The target is the bacterial small ribosomal subunit protein bS20.

Target sequence: MPNIRSAEKQLRASRRKAERNKAAISRIKTETKKFLMYLNAKDVNSAKTQISLVSSLLDKAAKKNIIHSNTASRKKSRLMKKLSLVESQSSATQA

Starting nanobody, numbered sequentially rather than by an antibody scheme: DVQLQESGGGLVQAGGSLRLSCAASGSLSSFRLVGWWRQAPGKEREFVARINSAGSIFLADSVKGRFTISIDSAENTLALQMNRLKPEDTAVYYCFAIDDDFYWGQGTQVTVSS

Every structure described here, and every gain, loss or lack of change, was computed rather than measured.

The first round changed D to G at position 99, in the binder's CDR3, and predicted binding was improved. The starting design had no reliable pose, whereas the variant settled with the backbone of G99 hydrogen-bonded to the target's K34. Glycine's flexibility and lack of a side chain may have let the loop approach closely. This variant became the reference, the design to beat.

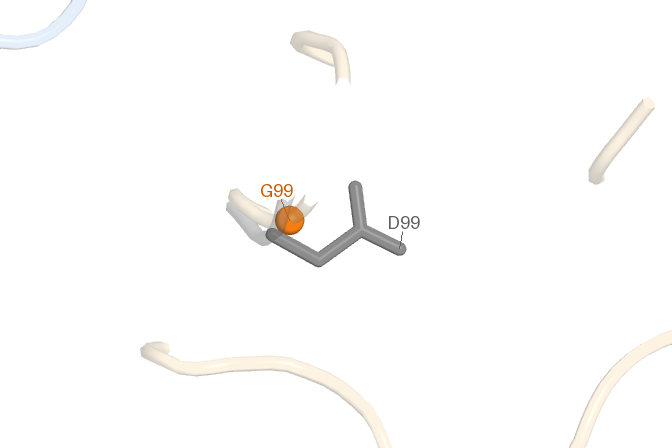
The D to G mutation at position 99, with the old side chain gray and the new one orange; target residues, blue in these close-ups, are too distant to appear. Here and below, any dashes link polar atoms that lie close in one sampled model; the description keeps to bonds found in a majority of the models.

Changing G to N at position 99 made the modelled interaction weaker. The pose that had included the bond to the target's K34 became uncertain. Asparagine resembles the original aspartate in shape but is neutral, which suggested that removing the charge was not enough. G99 stayed.

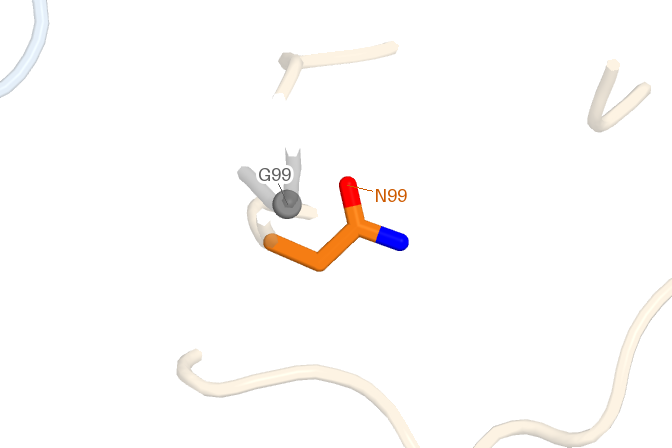
The G to N mutation at position 99, with no target residue near enough to show.

The next round paired L to S at position 33 in CDR1 with F to Y at position 58 in CDR2, and it scored far below the reference. L33 had rested against the target's Y38, A41 and D43, and F58 against its K42, but the variant had no dependable pose. Small, polar serine may have left that patch uncovered, although the pair could not separate the two effects. Neither was kept.

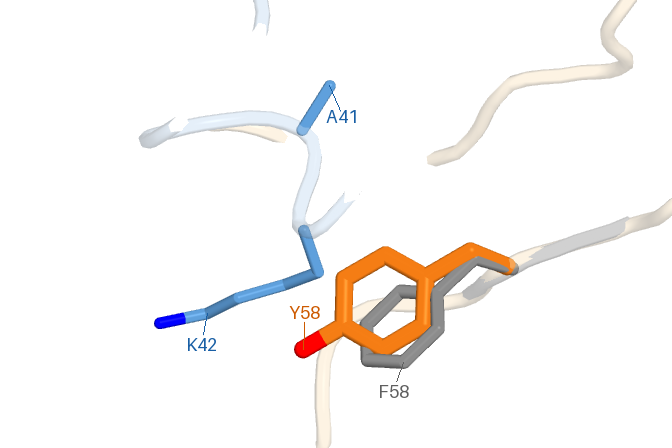
The F to Y mutation at position 58, laid onto the earlier pose, with target A41 and K42.

With L to W at position 33 alone, predicted binding was much weaker. Again no clear pose emerged. Tryptophan is hydrophobic like leucine, but its broad, rigid ring may not have fitted among the target's Y38, A41 and D43. Leucine was retained.

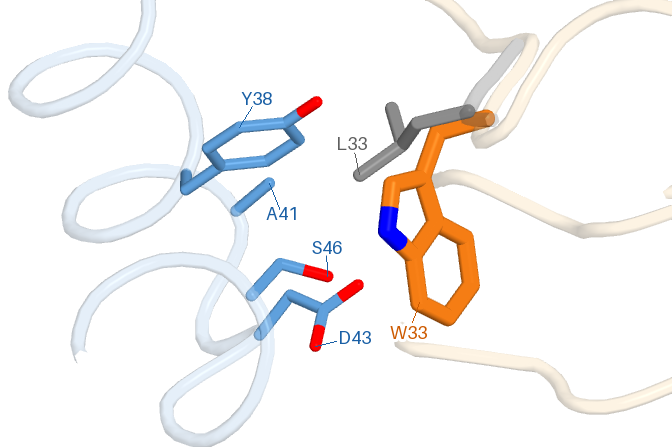
The L to W mutation at position 33, laid onto the earlier pose, with target Y38, A41, D43 and S46.

A mutation of F to W at position 102, in CDR3, ranked far worse. F102 had lain against the target's K33 and M37, and the tryptophan variant could not be placed with confidence. The larger ring was perhaps hard to accommodate against this helix, and it was dropped.

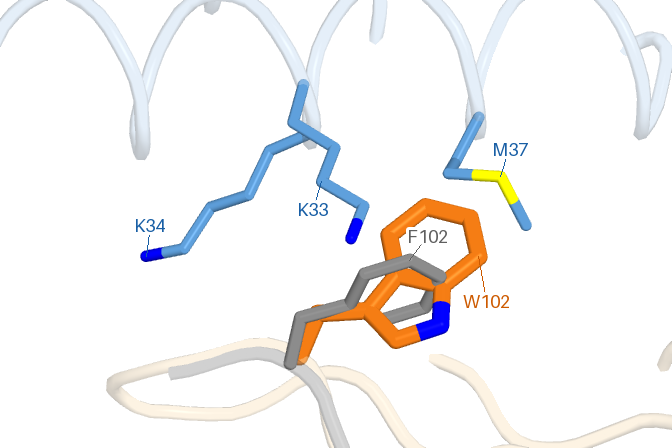
The F to W mutation at position 102, laid onto the earlier pose, with target K33, K34 and M37.

Changing F to L at position 102 made the modelled interaction much stronger. Leucine kept the contacts with the target's K33 and M37 and also reached K34, although the binder's D100 lost its backbone hydrogen bond to K34. Lysine has a long hydrocarbon stem beneath its charge, and leucine probably fitted those stems and the methionine better than a flat ring did. This became the new reference.

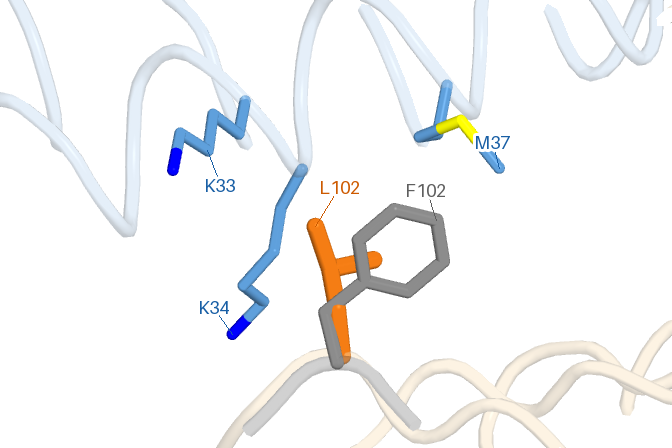
The F to L mutation at position 102, with target K33, K34 and M37.

The following round combined F to Y at position 58 with F to V at position 96, at the base of CDR3, and predicted binding was improved. Y58 lay against the target's K42 as phenylalanine had, while V96 only grazed M37, which F96 had packed against.

Nearby contacts shifted too. The binder's framework W37 traded packing on the target's N40 for a hydrogen bond to it and gained contact with A41, while the binder's L33 and R50 stopped packing on A41. D100 regained its bond to the target's K34. The smaller valine may have let the surfaces settle differently, but neither mutation was tested alone. Both were carried forward, and their success pointed to serine as the likelier problem in the earlier pair containing Y58.

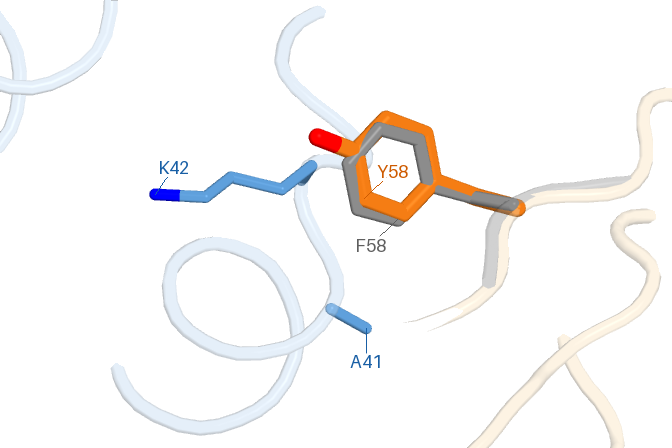
The F to Y mutation at position 58, with target A41 and K42.

Together, V to W at position 96 and L to V at position 102 scored below the reference. W96 reached the target's M37 and A41, V102 kept leucine's partners, and the binder's D101 gained a salt bridge to the target's K33. However, the binder's W37 lost its hydrogen bond to N40 and its contact with A41, reverting to packing on N40, and its F47 came away from N40. Bulk at 96 may have disturbed this framework patch, though the shorter side chain at 102 could also have mattered. Both were discarded.

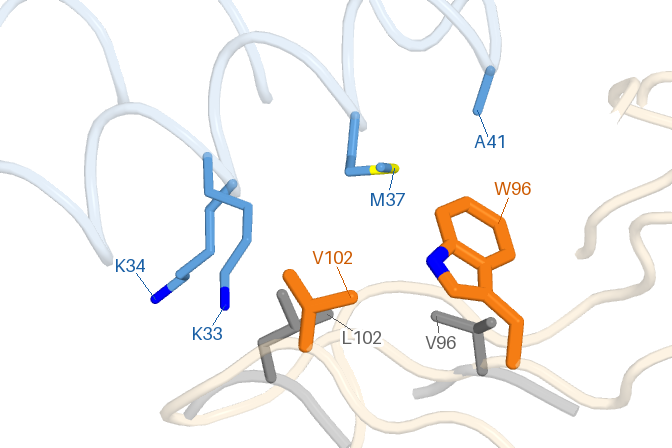
The V to W mutation at position 96 and L to V at position 102, with target K33, K34, M37 and A41.

Predicted binding was reduced by R to I at position 50, in CDR2, combined with G to K at position 99. R50 had hydrogen-bonded to the backbone of the target's A41 and K42 and lain against D43, whereas isoleucine, which has no side-chain donors, only touched A41. K99 preserved the backbone bond to the target's K34, so glycine was not essential for it.

The binder's Y58 gained packing and a hydrogen bond with D43, but its R32, L33 and I98 lost packing on the target's S46, D43 and M37, respectively. Losing arginine's bonds was a plausible cause, though not an isolated one, and the reference stood.

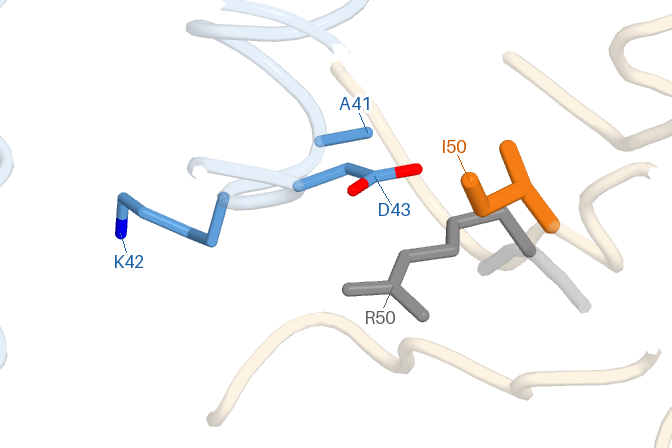
The R to I mutation at position 50, with target A41, K42 and D43.

A variant with V to I at position 96 and L to W at position 102 ranked worse and was set aside. I96 packed more fully on the target's M37, and W102, this time in a defined pose, touched K33, K34 and M37 as leucine had. Meanwhile the binder's framework W104 lost M37. The two larger side chains may have crowded it away from the methionine.

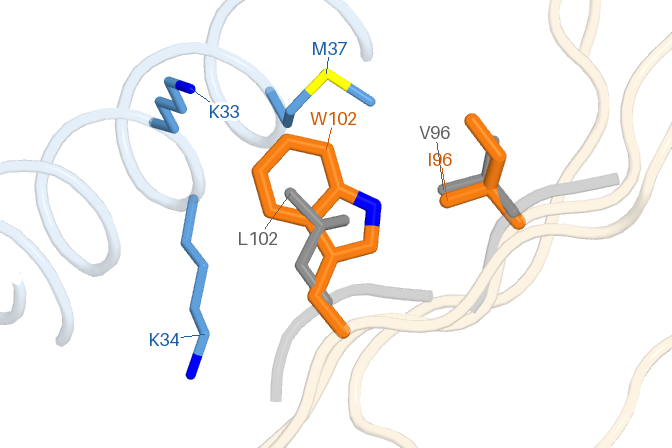
The V to I mutation at position 96 and L to W at position 102, with target K33, K34 and M37.

After D to P at position 100, in CDR3, predicted binding was essentially unchanged. Proline maintained the backbone hydrogen bond to the target's K34, suggesting that the main chain mattered here more than aspartate's charge. The reference kept D100.

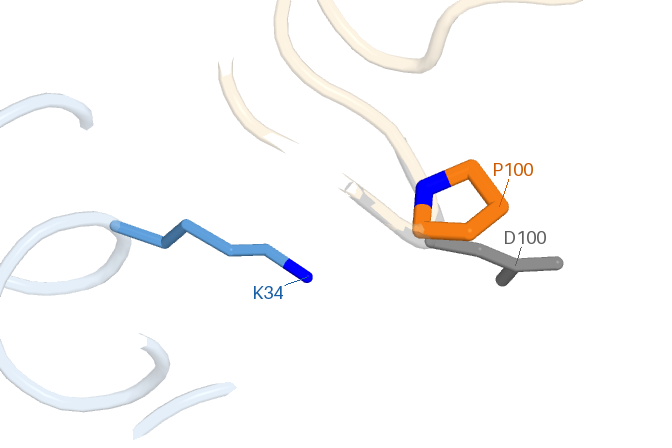
The D to P mutation at position 100, with target K34.

The modelled interaction got much weaker with I to Y at position 98 and G to D at position 99, both in CDR3. I98 had spanned the target's K34, M37 and Y38, but tyrosine held only the latter two. D99 lost the backbone bond to K34 and merely brushed Y38. The binder's L102 also lost the target's K33, while its R50 gained packing on A41. The loop seemed to have loosened its hold on the lysines, consistent with glycine's earlier advantage over aspartate, although tyrosine may have contributed. Neither was adopted.

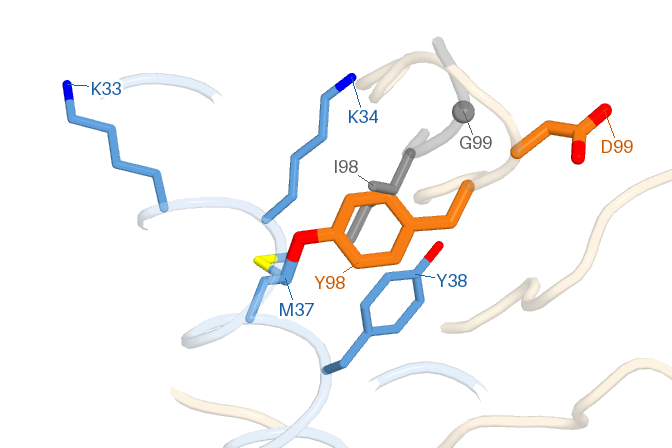
The I to Y mutation at position 98 and G to D at position 99, with target K33, K34, M37 and Y38.

Substituting L to R at position 33 greatly reduced predicted binding. Leucine had been packing on the target's Y38 and D43. Arginine could in principle have paired with D43, yet no trustworthy pose formed. The site appeared to prefer a compact nonpolar side chain, so L33 remained.

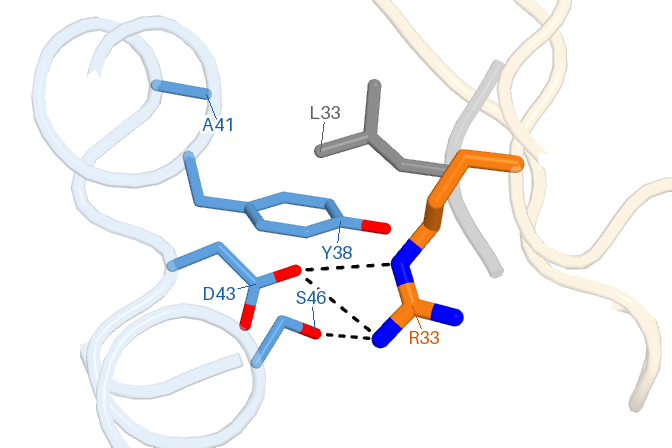
The L to R mutation at position 33, with target Y38, A41, D43 and S46.

The mutation L to I at position 28, in CDR1, scored about level with the reference and was not kept. Neither residue touched the target consistently. The binder's I98 lost contact with the target's M37, and its L102 with K33, but the contacts did not explain why this cost so little.

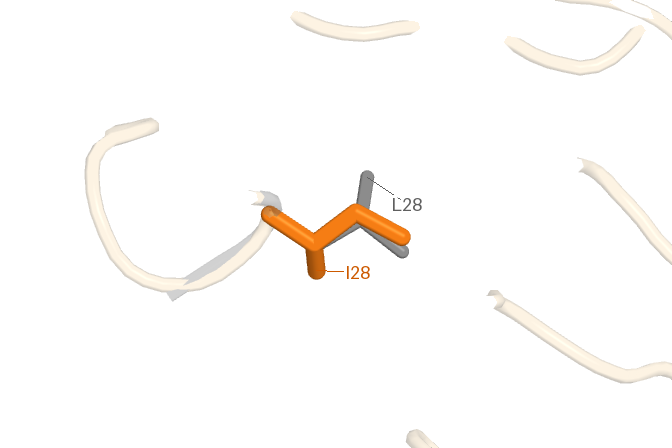
The L to I mutation at position 28, with no target residue near enough to show.

Two CDR1 mutations, R to W at position 32 and L to N at position 33, together ranked far worse. R32 had lain against the target's Y38 and S46 and hydrogen-bonded to S46, with L33 covering Y38 beside it. The variant lacked a reliable pose and was dropped. Since every other replacement of L33 had also fared badly, R32's own importance remained uncertain.

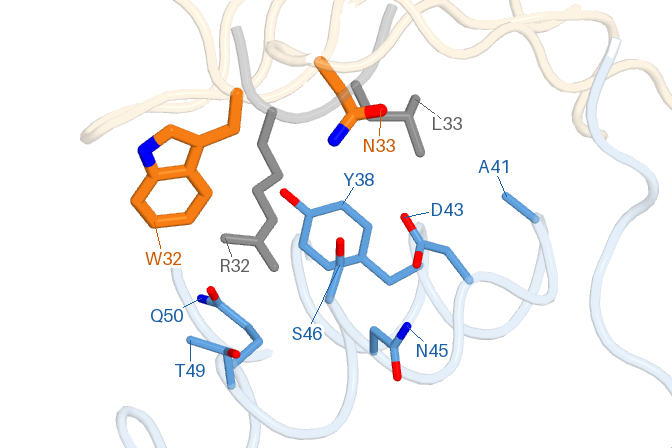
The R to W mutation at position 32 and L to N at position 33, with nearby target residues including Y38, D43 and S46.

Predicted binding was far weaker for R to H at position 50 with L to F at position 102, and the pose became uncertain. Histidine was probably too short to reproduce arginine's bonds to the backbone of the target's A41 and K42. Restoring phenylalanine also undid an earlier large gain beside its K33, K34 and M37, so either could have contributed. The reference was unchanged.

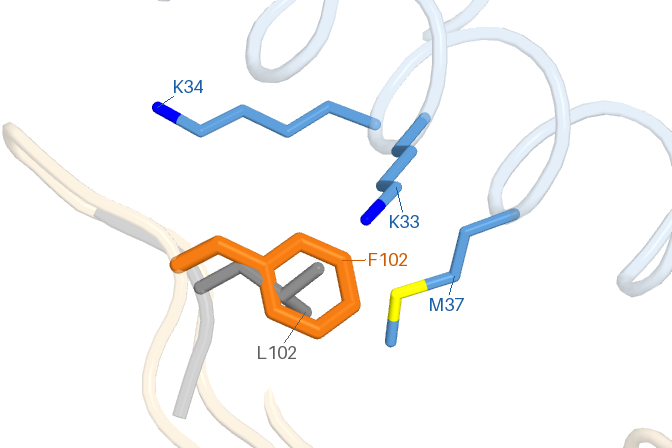
The L to F mutation at position 102, with target K33, K34 and M37.

On its own, L to N at position 102 scored below the reference. Asparagine lost the target's K33 and only skimmed K34 and M37. It is close to leucine in size but polar, which suggested that this position needed hydrophobic character as well as fit. L102 stayed.

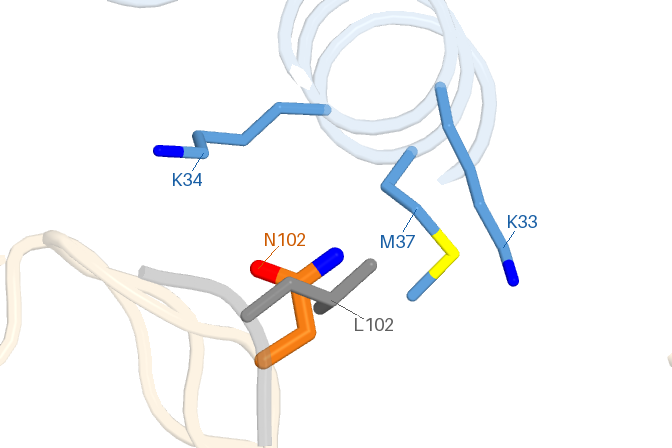
The L to N mutation at position 102, with target K33, K34 and M37.

The best design overall carried Y58, V96, G99 and L102. It ranked far better than the starting nanobody and had a confidently predicted interface.

Final sequence: DVQLQESGGGLVQAGGSLRLSCAASGSLSSFRLVGWWRQAPGKEREFVARINSAGSIYLADSVKGRFTISIDSAENTLALQMNRLKPEDTAVYYCVAIGDDLYWGQGTQVTVSS

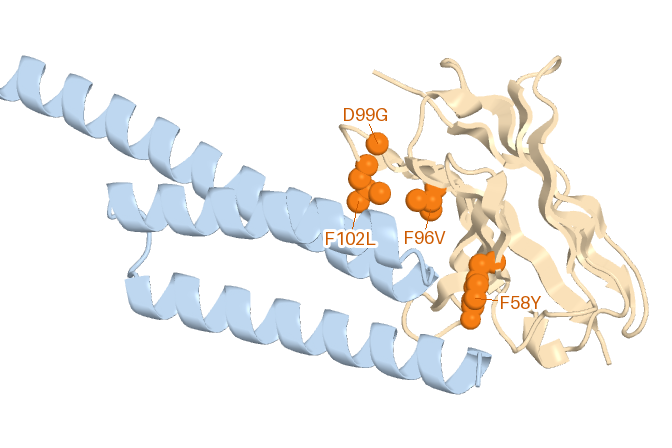
The whole final complex, with the target pale blue, the binder pale orange and side chains that differ from the start as orange spheres.

The predictions favored a binder that covered the target's helical patch of K33, K34, M37 and Y38 with medium-sized nonpolar side chains. Leucine was preferred at binder positions 33 and 102, with I98 sharing the patch and W104 resting on M37. Glycine did best at 99, where the backbone bonded to K34, as it did at the more tolerant position 100.

Around the target's N40 to S46, the favored design added hydrogen bonds: W37 to N40, R50 to the A41 and K42 backbone, N52 to D43 and R32 to S46. Aromatic F47 covered N40 and A41, and Y58 covered K42. The support for Y58, a small V96 and keeping R32, R50 and I98 came only from paired mutations, and W37, F47, N52 and W104 were never varied.

The predictions argued against polar, charged or bulky replacements at 33, aromatic or polar residues at 102, and aspartate or asparagine at 99. They also tended to disfavor extra bulk around the target's M37 when it came at the expense of neighboring framework contacts.